Scientist: The target is a DUF1801 domain-containing protein from Roseibium: MDQEATADRQPYAEMPDPVQPVADYLSGCPAAVRKGLMDLRALGYQVAGEDARIGPLHETLKWGEPSYLTDVTRSGTTLRLAAKKTMPDTYGLFFNCRTSIAERVTDLYPNTFVFDGKRGLLFSAGRELPVEEVKACISLVLTYRLGGLF

The starting design is an 82-residue minibinder: MSERGRRRLRRYRKLRAAIRRAKRRIRDPELTRRYDRLMRLVERVMRTLGGPDAPSELSGALFQEQRDLEIKLAEYRRRRAR

How does it sit on the target?

Colleague: Every structure and outcome here is computed from a predicted interface, not measured. On the binder's first helix, Arg4, Arg7 and Arg11 form salt bridges to an acidic patch made of target Glu103 and Asp107, with binder Arg8 alongside. On its third helix, Phe63 rests against target Leu108, Ala136 and Phe150, Glu70 pairs with target Arg53, and Ile71 meets target Asp51.

Scientist: Gain, loss or no change from the binder substitution R67H?

Colleague: A predicted loss. Binder Arg67, on the third helix, only grazes target Val47, Lys135, Ala136 and Ser139, yet with histidine there the binder cannot be placed reliably. Such light contacts do not explain the loss.

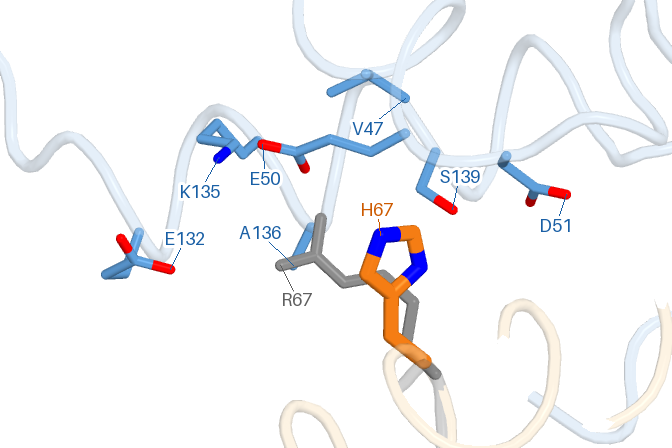
R67H laid onto the earlier pose near target Val47, Lys135, Ala136 and Ser139, with the old side chain gray, the new one orange and target residues blue. Dashes in these pictures mark polar contacts in a single prediction; a bond that most other predictions lack is treated as absent in the text.

Scientist: Is R8E expected to keep, gain or lose binding?

Colleague: It is expected to lose a great deal. Binder Arg8 lies against target Asp107, and the glutamate variant has no dependable pose. A negative charge beside that aspartate probably repels it.

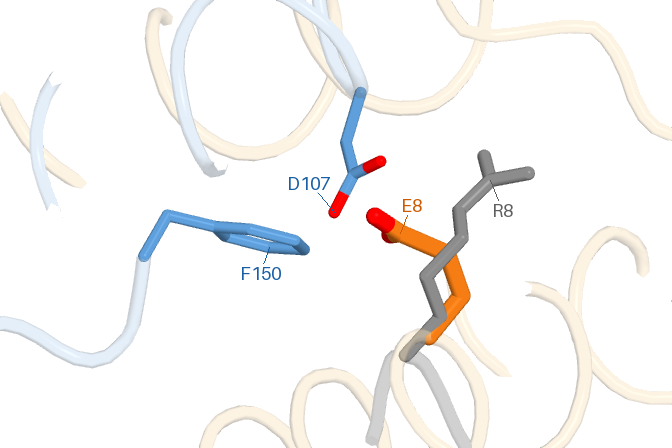
R8E laid onto the earlier pose, with target Asp107 and Phe150.

Scientist: Does Y12M weaken the interaction?

Colleague: No, the modelled interaction is essentially unaffected. Methionine on the first helix covers target Phe150 as tyrosine does, suggesting that this contact needs no ring. Binder Arg7 adds a salt bridge to target Asp107 and binder Arg67 a hydrogen bond to target Ser139, without net benefit, so tyrosine stays.

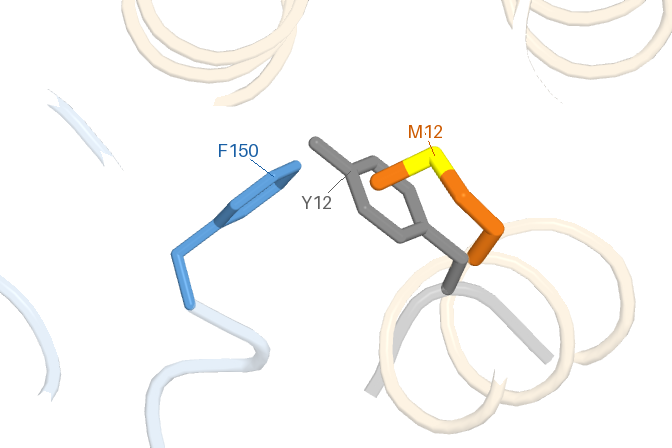
Y12M beside target Phe150.

Scientist: With F63L, would the binder hold on more firmly?

Colleague: No, less firmly, by the prediction. Binder Phe63 spans a hydrophobic patch of target Leu108, Ala136 and Phe150, and with leucine the placement becomes uncertain. Leucine is also hydrophobic, but may be too small to replace the broad ring.

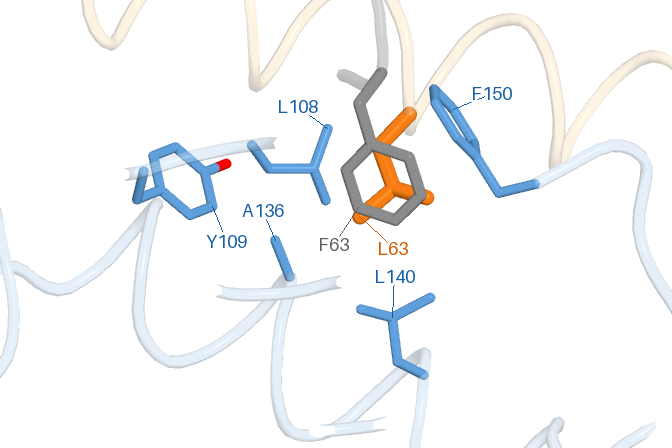
F63L among target Leu108, Tyr109, Ala136, Leu140 and Phe150.

Scientist: I need a binder at least as good as the running best, still the starting design. Does R67F clear that bar?

Colleague: No, it is predicted to fall far short. The arginine's glancing contacts around target Lys135 and Ser139 give way to a complex with no trustworthy arrangement. A rigid, nonpolar ring may suit this partly polar spot poorly.

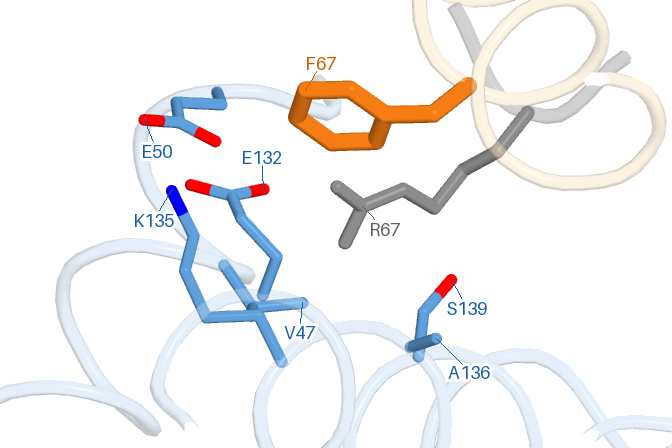
R67F laid onto the earlier pose, near target Val47, Lys135, Ala136 and Ser139.

Scientist: Is R7Y predicted to strengthen or weaken binding?

Colleague: Neither; predicted binding stays about the same. Tyrosine still leans on target Glu103 but cannot form the salt bridge that binder Arg7 makes there. That charge pair seems to contribute little.

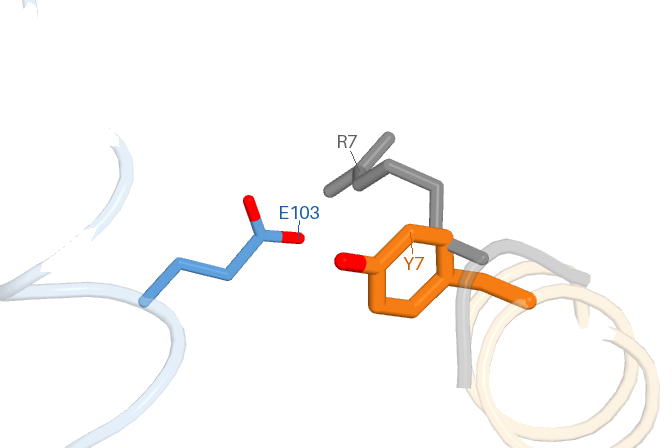
R7Y beside target Glu103.

Scientist: And R7L: gain, loss or no change?

Colleague: No change is predicted. Leucine gives up both the bridge and the packing with target Glu103 and finds no lasting partner, so binder position 7 appears tolerant. Neither substitution there is carried forward.

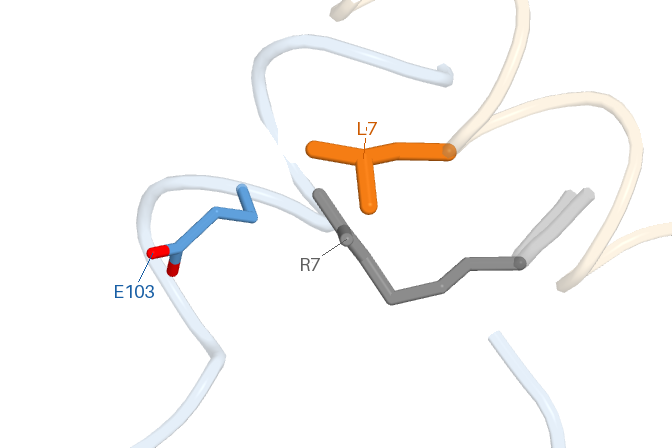
R7L with target Glu103.

Scientist: I would like to know whether G60Y should keep, gain or lose binding.

Colleague: It is expected to lose binding. Binder Gly60, on the third helix, just brushes target Leu108 and Tyr109, and the tyrosine variant cannot be positioned with confidence. The ring is probably too bulky for the gap.

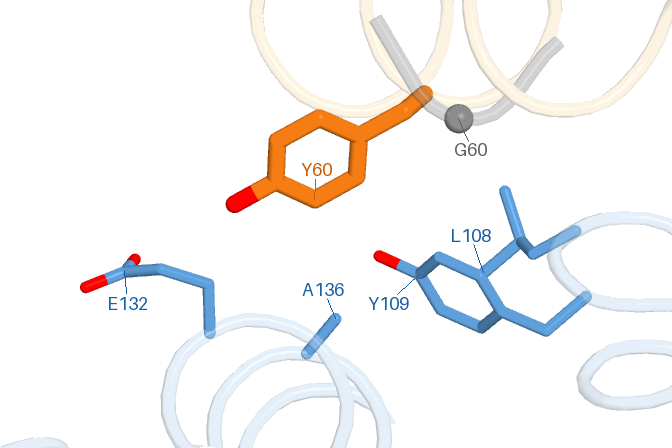
G60Y near target Leu108, Tyr109, Glu132 and Ala136.

Scientist: Does G60V weaken the interaction?

Colleague: No, the computed interaction tightens, and this becomes the running best. Valine nestles against target Leu108 and Tyr109, apparently filling space that glycine leaves empty and tyrosine overfills. The binder also shifts: its Ala18, Ala22 and Tyr35 take over target Phe150 from its Tyr12 and Phe63, and its Arg7 stops packing against target Glu103. The gain may owe something to that rearrangement too.

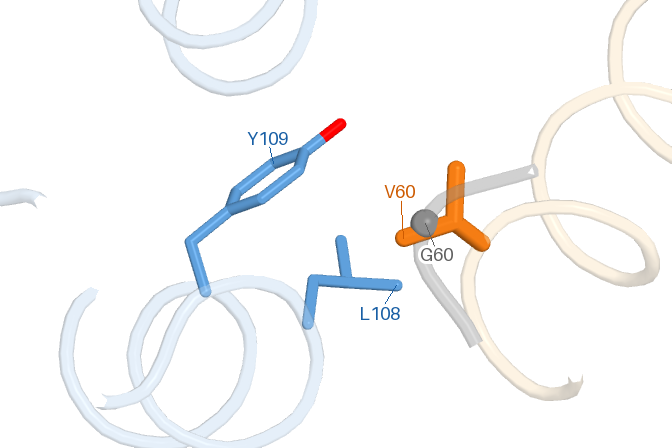
G60V with target Leu108 and Tyr109.

Scientist: Would adding A18V give a firmer hold?

Colleague: No, the predicted hold is about as firm as before. On the first helix, valine keeps alanine's contact with target Phe150 and also reaches target Leu149. Binder Arg77 gains a hydrogen bond to the backbone of target Phe150, while binder Tyr35 loses its packing on that residue. These changes may cancel, and alanine stays.

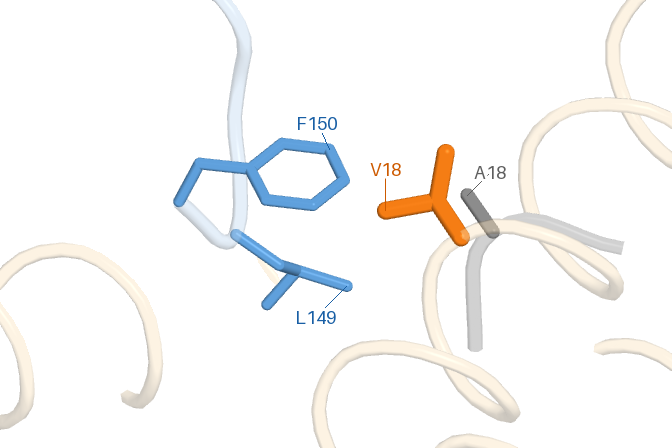
A18V with target Leu149 and Phe150.

Scientist: Does R67W at least match the running best?

Colleague: No, it falls far short in the prediction. In the shifted pose binder Arg67 skims target Arg53 and Ser139, and with tryptophan no convincing pose emerges. As with histidine and phenylalanine, a ring may fit badly where a flexible chain can bend aside.

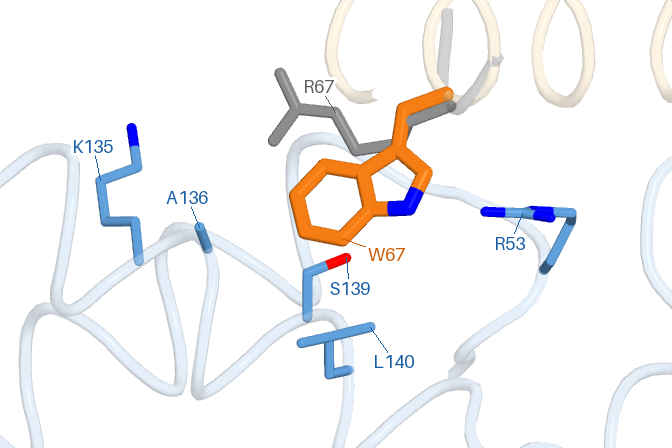
R67W laid onto the earlier pose, near target Arg53, Lys135, Ala136, Ser139 and Leu140.

Scientist: Should A74F strengthen or weaken binding?

Colleague: It is predicted to strengthen it, and joins G60V in the running best. Binder Ala74, late in the third helix, touches target Arg53, whereas phenylalanine covers both target Ala52 and Arg53. The ring plausibly buries more surface, since even a charged arginine offers a nonpolar stem to lie against.

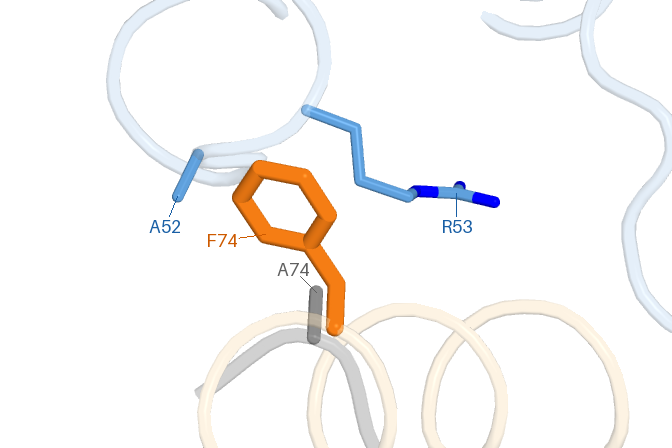
A74F with target Ala52 and Arg53.

Scientist: Does S56T bring a gain, a loss or no change?

Colleague: No change in computed binding. Binder Ser56, on the third helix, only skirts target Leu108 and Pro110 here, and threonine does the same. Its extra methyl group seems to find nothing to fill, so serine stays.

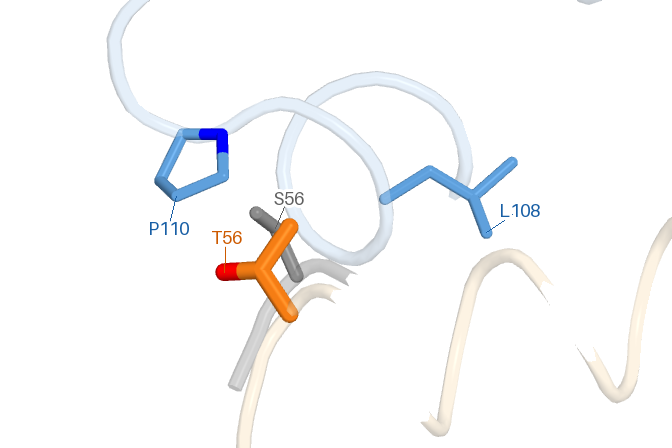
S56T near target Leu108 and Pro110.

Scientist: Is R25E/L69T likely to keep, gain or lose binding?

Colleague: It is predicted to gain, and both substitutions enter the running best. Binder position 25, on the first helix, has no stable target contact as arginine or glutamate. Binder position 69, on the third, only grazes target Leu149 as leucine or threonine. The contacts do not explain the gain, and this trial cannot credit either substitution alone.

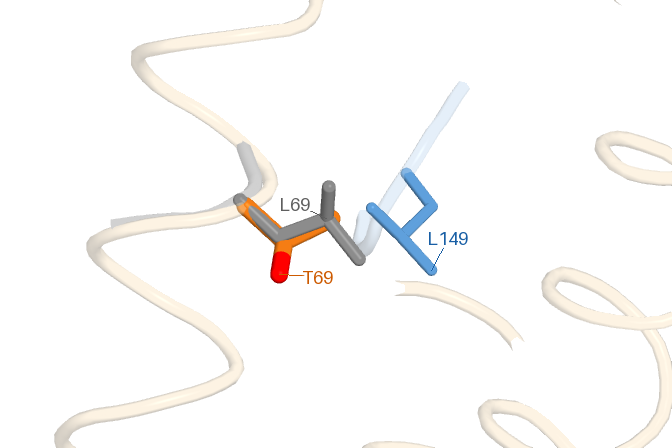
L69T near target Leu149.

Scientist: On this running best, does R67H weaken the interaction?

Colleague: Yes, the modelled interaction weakens, so arginine stays. Histidine now forms hydrogen bonds to target Asp51 and Ser139, where arginine merely brushes target Arg53 and Ser139. New hydrogen bonds need not improve a design; perhaps arginine's charge or flexibility matters more.

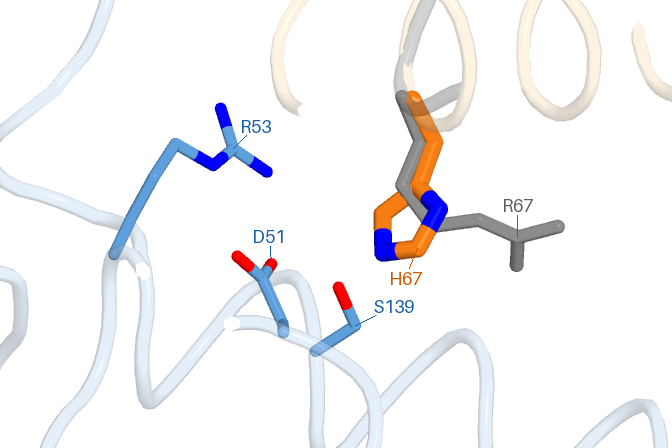
R67H with target Asp51, Arg53 and Ser139.

Scientist: Would R8L/R67H make the binder hold more firmly?

Colleague: No, it is predicted to hold less firmly than the running best. Binder Leu8 lies against target Asp107 and Phe150 but lacks the salt bridge that arginine now makes to that aspartate. Binder His67 again bonds to target Asp51 and Ser139. The binder's Arg4 and Arg7 gain contacts with target Asp107 and Glu103, respectively, while its Arg11, Ser56 and Val60 lose packing against target Arg104, Pro110 and Leu108. R67H alone already fares worse, so I can say only that R8L does not rescue it.

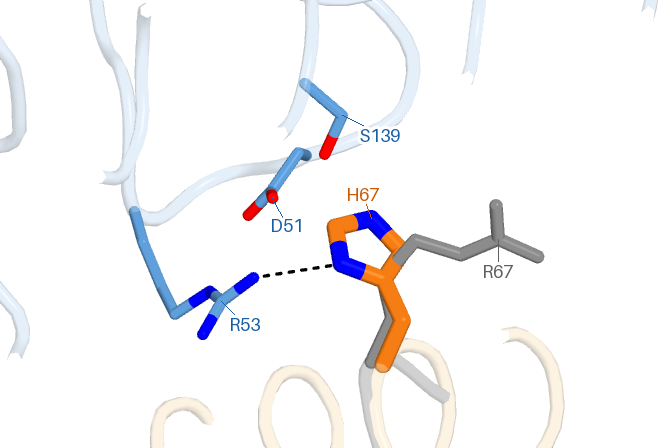
R67H in the R8L/R67H variant, with target Asp51, Arg53 and Ser139.

Scientist: Is Q66E at least as good as the running best?

Colleague: No, its predicted binding falls short. Binder Gln66, on the third helix, lightly touches target Gly148, and glutamate lightly touches target Gly148 and Leu149. Binder Tyr12, Leu62 and Phe63 gain packing with target Phe150, while binder Arg11 loses it with target Arg104. These contacts give no clear cause, though a charge beside this nonpolar loop may be costly.

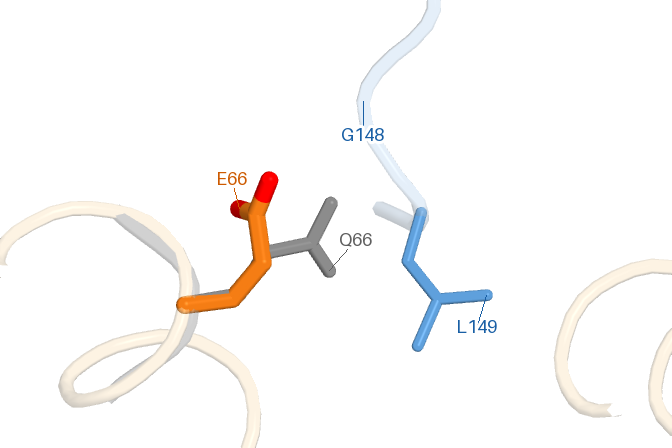
Q66E near target Gly148 and Leu149.

Scientist: Which design is best overall?

Colleague: The one carrying R25E/G60V/L69T/A74F, which has a confidently modelled interface and is predicted to bind far better than the start. Its sequence is: MSERGRRRLRRYRKLRAAIRRAKREIRDPELTRRYDRLMRLVERVMRTLGGPDAPSELSVALFQEQRDTEIKLFEYRRRRAR

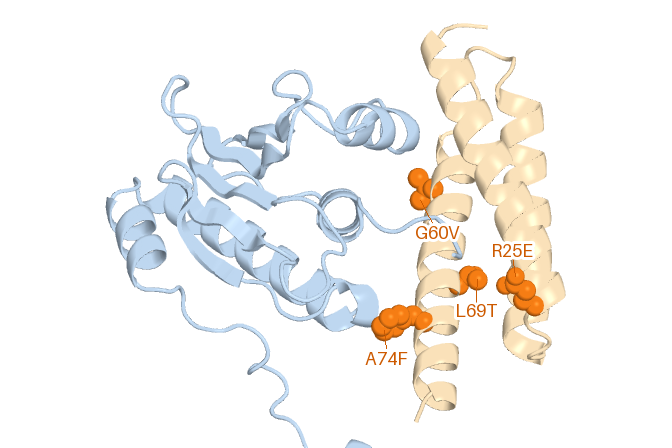
The whole final complex, with the target pale blue, the binder pale orange and the R25E/G60V/L69T/A74F side chains as orange spheres.

Scientist: What does this target want from a binder?

Colleague: The predictions favor positive charge on the first helix facing target Asp107, which pairs with binder Arg4, Arg8 and Arg11 in the final design. Binder position 7 is more forgiving, accepting tyrosine or leucine in the starting design.

On the third helix, they favor hydrophobic side chains sized to each site: a compact valine at 60 against target Leu108 and Tyr109, phenylalanine at 63 against target Leu108, Ala136 and Leu140, and phenylalanine at 74 over target Ala52 and Arg53. Binder Glu70 pairs with target Arg53, and binder Ile71 and Ile19 rest on target Asp51 and Leu149, respectively, though no trial tests those positions. Binder Glu25 and Thr69 are favored together, for reasons unknown.

In the binder, the predictions argue against glutamate at 8 or 66, a bulky tyrosine at 60, the smaller leucine at 63, and histidine, phenylalanine or tryptophan at 67. They favor keeping arginine there, however slight its contacts look.